Scientist: The surface this nanobody covers is mostly beta strand, with adjoining loops and a bit of helix, on an IraD/Gp25-like domain-containing protein from an unclassified Helicobacter.

The target sequence is: MNQTINTQNNNNYKLSINENLNRIFKTKKYSIPLNPNFGLSYDWIDKPLTPETRLAITEEVQEQIRLYEPRLNIQNIAVGFEDSKLIISINSDYQVVL

The starting nanobody is: DVQLVESGGGLVQPGGSLRLSCVASGFSFEVYNMGWVRQAPGKGLEWVSYINLQNNPTYADSVEGRFAISRDNAKNTLYLQMNRLKPEDTAVYYCAKEYQNVGEPDLDNFQIAGQGTQVTVSS

Backbone model:
């Protein structure tokens, strides 16, 4: 079947900051063979949110943003729960629900 | 479930002051932007004040310079200091949580869960 649809050169398909944060934070480390450092460890999923666990999540989030979302200048990271879901808030503008 | 319990309202003369409190539970207070909304007799909801995670406040024009919002994340408590009160400030005041942080006040994005606290400014 021959179609007249031309392939368009879509330069710069770029995710918004919110889309990219969702991509990063919802990817488990080592799930991408050519980029095993991409994503979060998820060692802390389903665990109590102790101060040590909050720090670990915060450090992973800071590292991942520094490497994979450089448009974002981190001013604040807050980690908490609502409805048994982990909430990661970045500055006052971005929030990812895991 | 989100729970917001407002207190500190009362009857006060014009020019007086009140401090409202809102104790939150059922969610991690420290990860959400918070605000105050009010409803005057016979009127709809009106946004009053907003405070983000960085403790930067924003106020409606009608209260700027007179009201001061603050938060204490360790106590899961939001405050509104109301000074130089006017009869037009008479309303039920509600504590509000953003459904999802978006960095600016939007009545459609605020969640109200409490009974509110009555503020009456009258001679």

Colleague: The structures and outcomes I describe are computed predictions, plausible but untested by experiment. Numbering runs sequentially along each chain, with no antibody scheme. Each variant is made from, and compared with, the best design so far, the incumbent.

Scientist: Is there any binding benefit from N33F?

Colleague: None; it's a large predicted liability. Binder Asn33 hydrogen-bonds to the backbone of target Ser92. A phenyl ring cannot make that bond, which may be why the variant has no reliable pose.

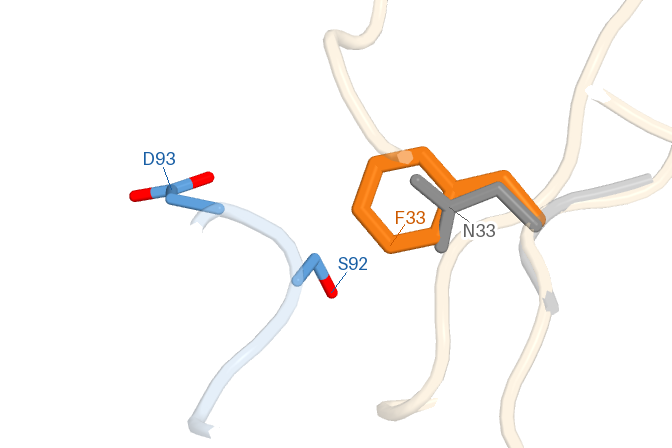
N33F laid onto the earlier pose near target Ser92 and Asp93, with the old side chain gray, the new one orange and target residues blue. Throughout, dashed lines are the polar contacts of just the one model drawn; only those that persist from model to model count as bonds in the text.

Scientist: Which way does E30W shift affinity?

Colleague: Downward; affinity likely drops sharply. Binder Glu30 forms a salt bridge with target Arg54. Tryptophan removes the charge and adds bulk, and no convincing complex emerges.

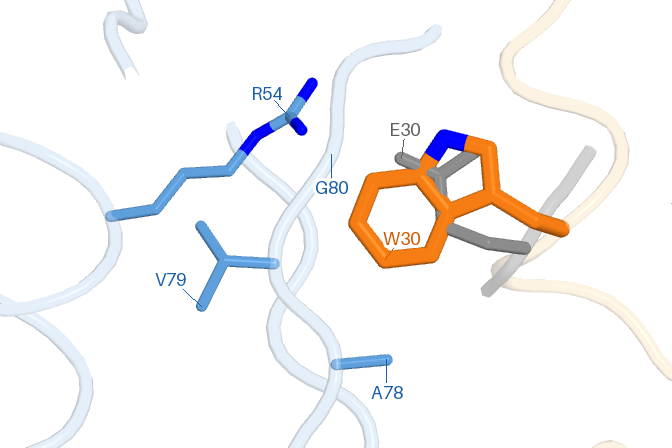
E30W beside target Arg54, Ala78, Val79 and Gly80.

Scientist: Is V31F with Q100H a gain, a loss or neutral?

Colleague: A large predicted loss. Binder Val31 rests against target Ala78, Val79 and Ile87, while binder Gln100 only grazes target Gln95. The variant's placement is uncertain. Phenylalanine may be too big for that patch, but either replacement could be responsible.

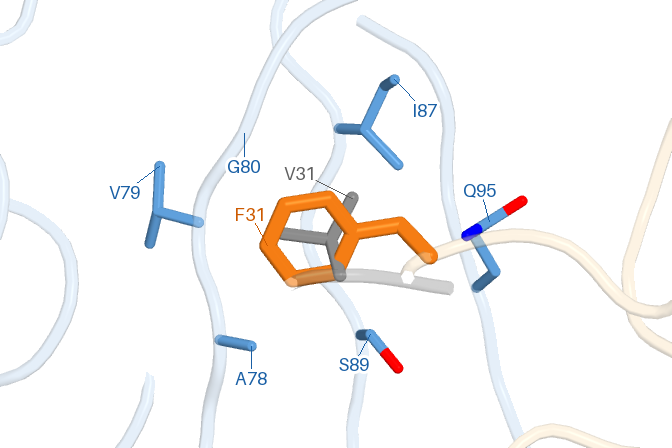
V31F among target Ala78, Val79, Ile87 and Ser89.

Scientist: Does binding benefit from N101T with V102G?

Colleague: No, the pair is a serious liability in the prediction. Binder Asn101 lies against target Gln95, and binder Val102 skims target Ser92. Branching at one position and flexibility at the next could disturb this binder loop, though there is no dependable pose to check.

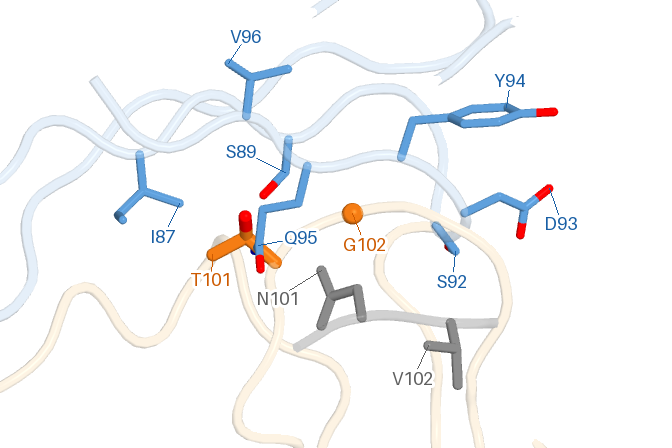
N101T and V102G laid onto the earlier pose near target Ser89, Ser92 and Gln95.

Scientist: Predict the direction for L53H.

Colleague: Downward, and likely by a lot. Binder Leu53 leans on target Ser92 and hydrogen-bonds to it through its own backbone. Histidine's rigid ring may fit poorly there, but the variant cannot be placed with confidence.

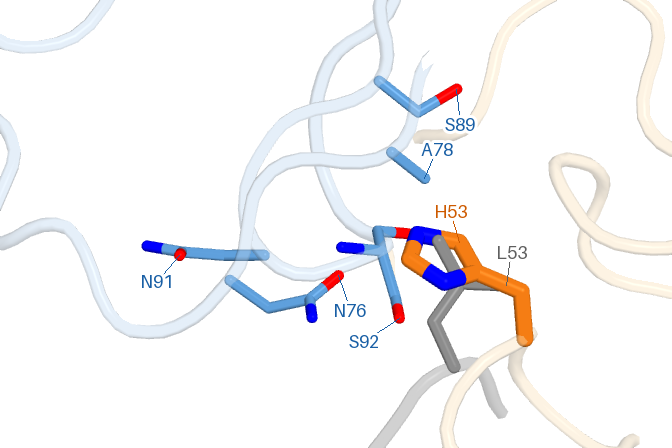
L53H near target Asn76, Ser89, Asn91 and Ser92.

Scientist: How would you label Y99Q?

Colleague: A predicted gain, so it replaces the starting design as the incumbent. Tyrosine and glutamine at binder position 99 both make only glancing contact with target Gln95, so the contacts don't explain the improvement.

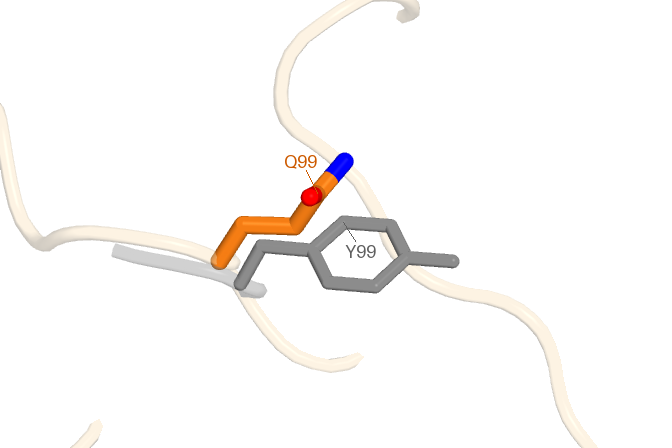
Y99Q, with no target residue close enough to be drawn.

Scientist: Any benefit from L53N with V102K?

Colleague: Yes, a predicted benefit, and both carry forward. Binder Asn53 stays against target Ser92 and bonds to it through the side chain instead of the backbone, plausibly suiting this polar loop. Binder Lys102, like the valine, hardly reaches target Ser92 and Asp93, although its charge may complement the aspartate.

Elsewhere, binder Asn101 gains a hydrogen bond to target Ser89, and binder Tyr32 and Gln54 settle against target Ile87 and Asn76, respectively. Binder Val31 loses contact with Ile87, along with its backbone bonds to target Ser89 and Gln95. Neither replacement can take sole credit.

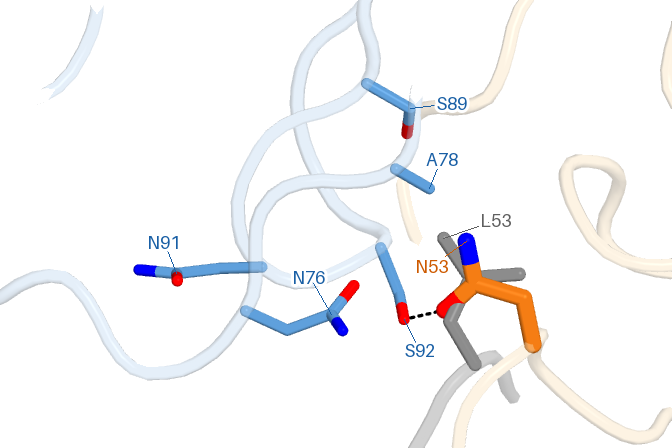
L53N near target Asn76, Ser89, Asn91 and Ser92.

Scientist: Where does affinity go with Q54N and Q100P?

Colleague: It likely falls steeply. Binder Gln54 touches target Asn76 and hydrogen-bonds to target Ser92, whereas the shorter asparagine scarcely reaches either. Binder Pro100 gains packing along target Asp93 to Gln95, but neighbouring Asn101 loses its bonds to target Ser89 and Gln95. Lost reach, a constrained backbone or both could be the cause.

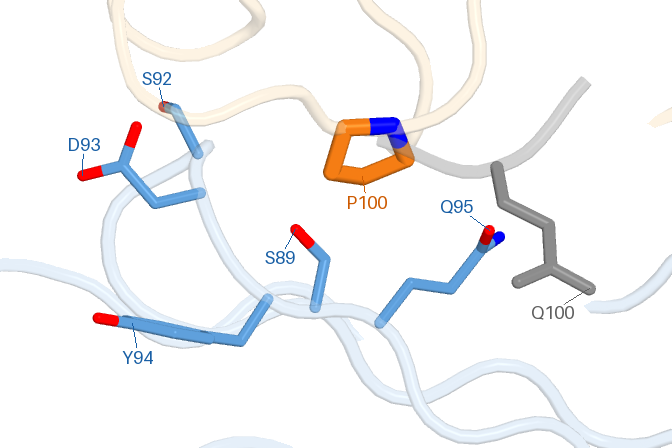
Q100P near target Asp93, Tyr94 and Gln95, with the old binder laid onto the new pose.

Scientist: Gain, loss or neutral for N53L with K102G?

Colleague: A large computed loss. Binder Leu53 returns to a backbone bond with target Ser92, and binder Gln54 loses its hold on target Asn76 and Ser92. Binder position 102 remains peripheral but sheds its charge. This supports keeping Asn53 and Lys102 without telling us which matters more.

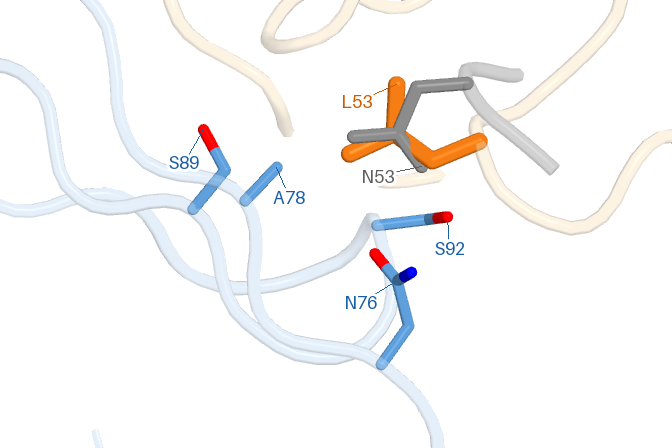
N53L near target Asn76, Ala78, Ser89 and Ser92.

Scientist: Is anything gained from N53S with G103A?

Colleague: No, binding is expected to suffer badly. Binder Ser53 still hydrogen-bonds to target Ser92 but lacks asparagine's packing. Binder Gly103 has a backbone-to-backbone bond with that same serine, which alanine trades for contact with target Asp93. Glycine may allow a loop shape that alanine resists, though the two effects aren't separated.

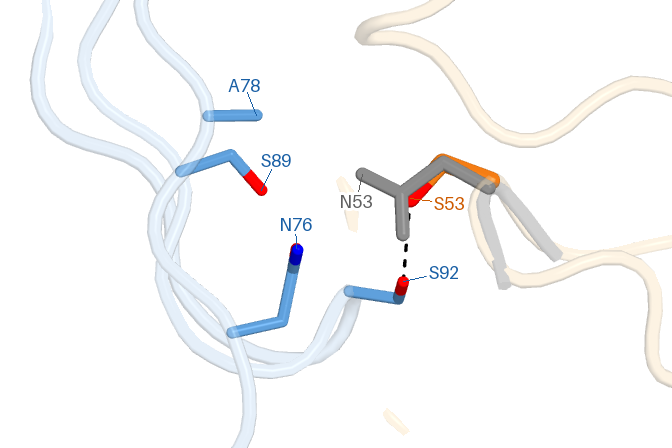
N53S near target Asn76, Ala78, Ser89 and Ser92.

Scientist: In which direction does Y32K move affinity?

Colleague: Upward; affinity likely rises, and this becomes the incumbent. Binder Tyr32 hydrogen-bonds to target Glu82 and lies against it, Ile87 and Gln95. Lysine instead forms a salt bridge with Glu82 and a hydrogen bond to Gln95. Binder Val31 also regains target Ile87, and binder Lys97 adds packing against Glu82. A flexible, positive side chain seems to suit this acidic spot better than the ring does.

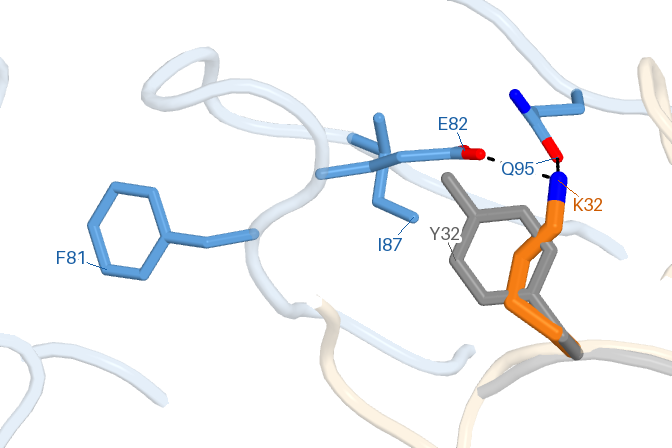
Y32K beside target Phe81, Glu82, Ile87 and Gln95.

Scientist: What label does V31D get?

Colleague: A loss, predicted to be large. Binder Val31 covers target Ala78 and Ile87, and with aspartate no trustworthy pose appears. Burying a charge against those nonpolar side chains is probably costly.

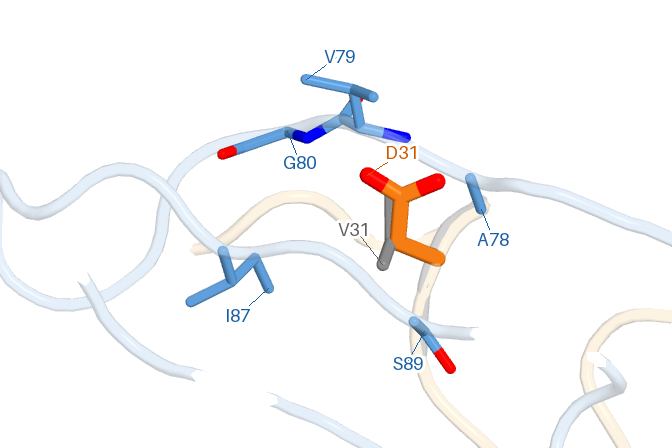
V31D laid onto the earlier pose near target Ala78, Val79 and Ile87.

Scientist: Does V31T with N52S help binding?

Colleague: No, it's a major modelled liability. Binder Val31 sits against target Ala78 and Ile87, and binder Asn52 against target Ser92. Threonine keeps valine's shape but adds a hydroxyl, while serine has less reach than asparagine. Either could hurt, and the variant's pose is unresolved.

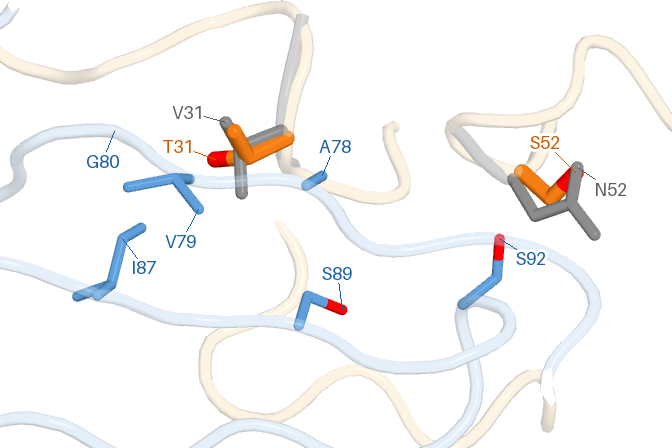
V31T and N52S laid onto the earlier pose near target Ala78, Ile87 and Ser92.

Scientist: Predict the affinity shift for N101G.

Colleague: Likely a steep drop. Binder Asn101 bonds to target Ser89 through its side chain and to target Gln95 through its backbone. Glycine keeps only a backbone link to Gln95, and binder Gln54 also loses its bond to target Ser92. Binder Asn53 picks up Ser89, but apparently that doesn't compensate.

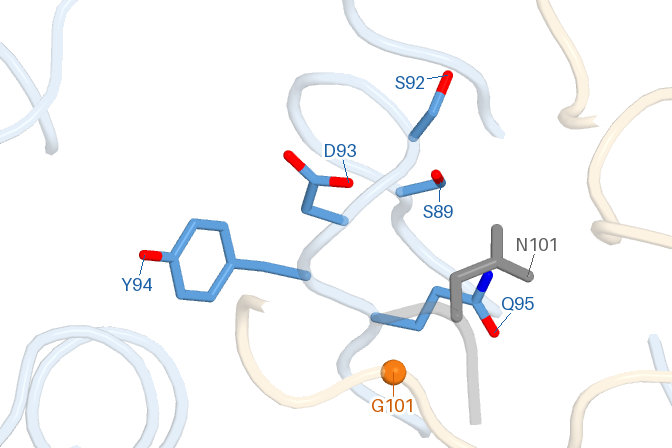
N101G beside target Ser89, Ser92 and Gln95.

Scientist: How do you classify E30W with K32Y?

Colleague: As a large predicted loss. The pair removes the salt bridges from binder Glu30 to target Arg54 and from binder Lys32 to target Glu82, leaving no credible pose. That agrees with the earlier single comparisons, which favor the charged residue at each position.

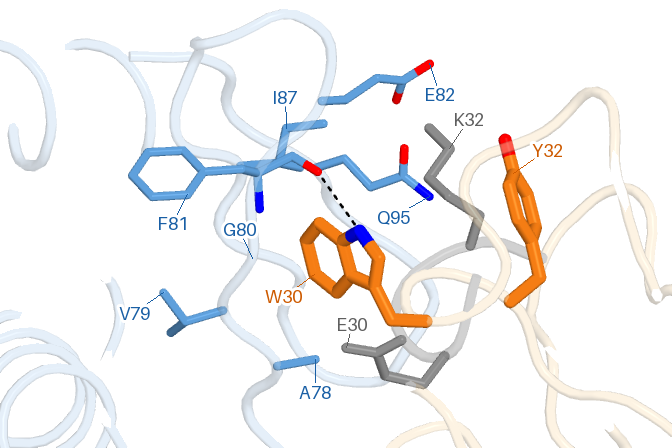
E30W and K32Y near target Gly80, Glu82, Ile87 and Gln95.

Scientist: Any benefit from N101T alone?

Colleague: None; it's expected to weaken binding greatly. Binder Thr101 lies along target Ser92 to Gln95 and hydrogen-bonds to Gln95, but lacks asparagine's bond to target Ser89. The backbone bond from binder Gly103 to Ser92 also goes, as does binder Gln100's bond to Gln95. Extra packing seems a poor substitute for that network.

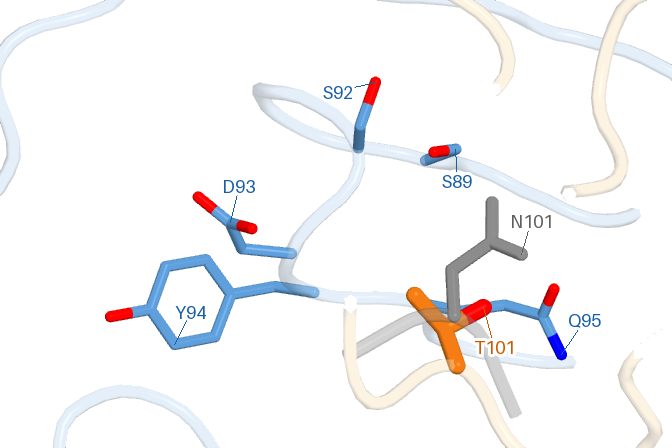
N101T beside target Ser89, Ser92, Asp93, Tyr94 and Gln95.

Scientist: Which way does Q99R push affinity?

Colleague: Neither way; affinity is likely about unchanged, and the incumbent keeps Gln99. Both side chains only brush target Glu82 and Gln95. Arginine forms no salt bridge, which may be why its charge adds nothing evident.

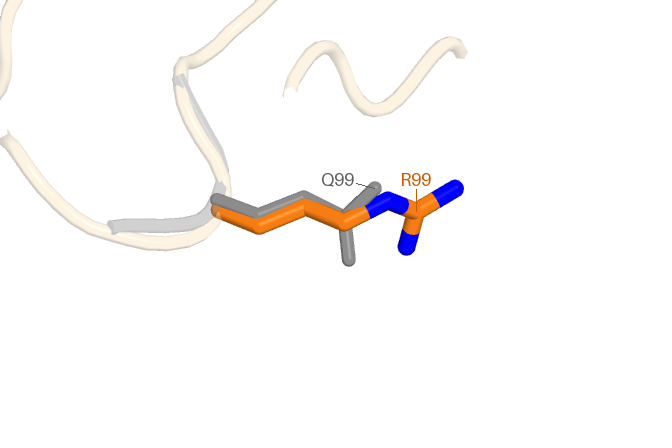
Q99R, with no target residue close enough to be drawn.

Scientist: Is V31E with K32H a gain, a loss or neutral?

Colleague: A heavy loss in the prediction. Binder position 31 brings a charge to the nonpolar patch at target Ala78 and Ile87. At binder position 32, the shorter, mostly neutral histidine is unlikely to keep lysine's salt bridge with target Glu82. Both are plausible causes, but no reliable pose confirms either.

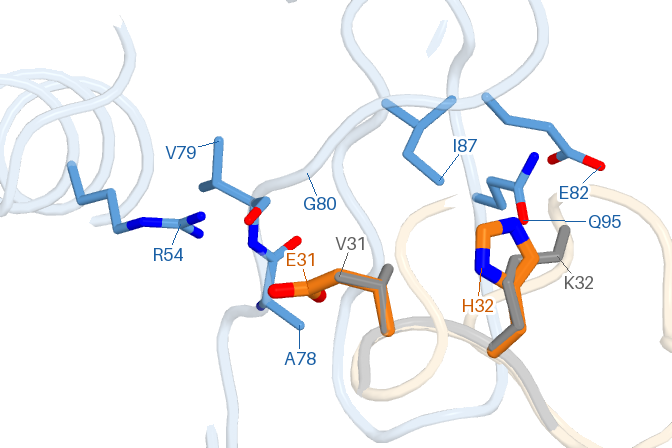
V31E and K32H laid onto the earlier pose near target Ala78, Glu82, Ile87 and Gln95.

Scientist: Does binding benefit from Q54L with N101D?

Colleague: No, that's a large predicted liability. Binder Leu54 touches target Asn76, Asn91 and Ser92 but cannot make glutamine's hydrogen bond, and binder Asn53 switches its bond from Ser92 to target Ser89. Binder Asp101 keeps the Ser89 bond, yet brings a negative charge against target Asp93. Lost bonding and charge repulsion could each contribute.

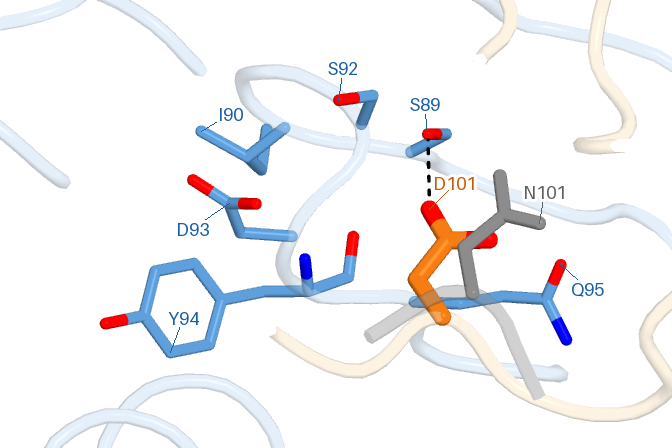
N101D beside target Ser89, Ser92, Asp93 and Gln95.

Scientist: Which design ranks best overall?

Colleague: The one carrying Y32K, L53N, Y99Q and V102K. It is predicted to bind far better than the start, and its interface is modelled with confidence.

Its sequence is: DVQLVESGGGLVQPGGSLRLSCVASGFSFEVKNMGWVRQAPGKGLEWVSYINNQNNPTYADSVEGRFAISRDNAKNTLYLQMNRLKPEDTAVYYCAKEQQNKGEPDLDNFQIAGQGTQVTVSS

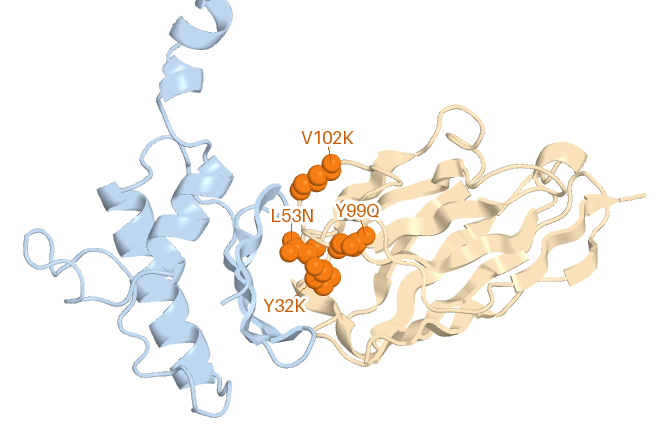
The whole final complex, with the target pale blue, the binder pale orange and side chains that differ from the start as orange spheres.

Scientist: What does this target want from a binder?

Colleague: The predictions favor complementary charges around a small nonpolar contact. Binder Glu30 pairs with target Arg54, binder Lys32 and Lys97 pair with target Glu82, and a compact valine at binder position 31 covers target Ala78 and Ile87. Binder Phe27 touches Glu82 and binder Ser28 bonds to the backbone of target Phe81, though no variant tests them.

Around target Ser89, Ser92 and Gln95, they favor neutral amides on the binder: Asn33, Asn52, Asn53, Gln54, Gln100 and Asn101, with Gly103 supplying a backbone bond. The evidence is cleanest for Asn33 and Asn101, since support for the others comes from paired replacements. At the binder's margin, glutamine and arginine serve about equally at position 99, and Lys102 is favored in company with Asn53.

They argue against large aromatics at binder positions 30 and 33, an acid at 31, and trading the hydrogen bonds around target Ser89 and Ser92 for extra packing.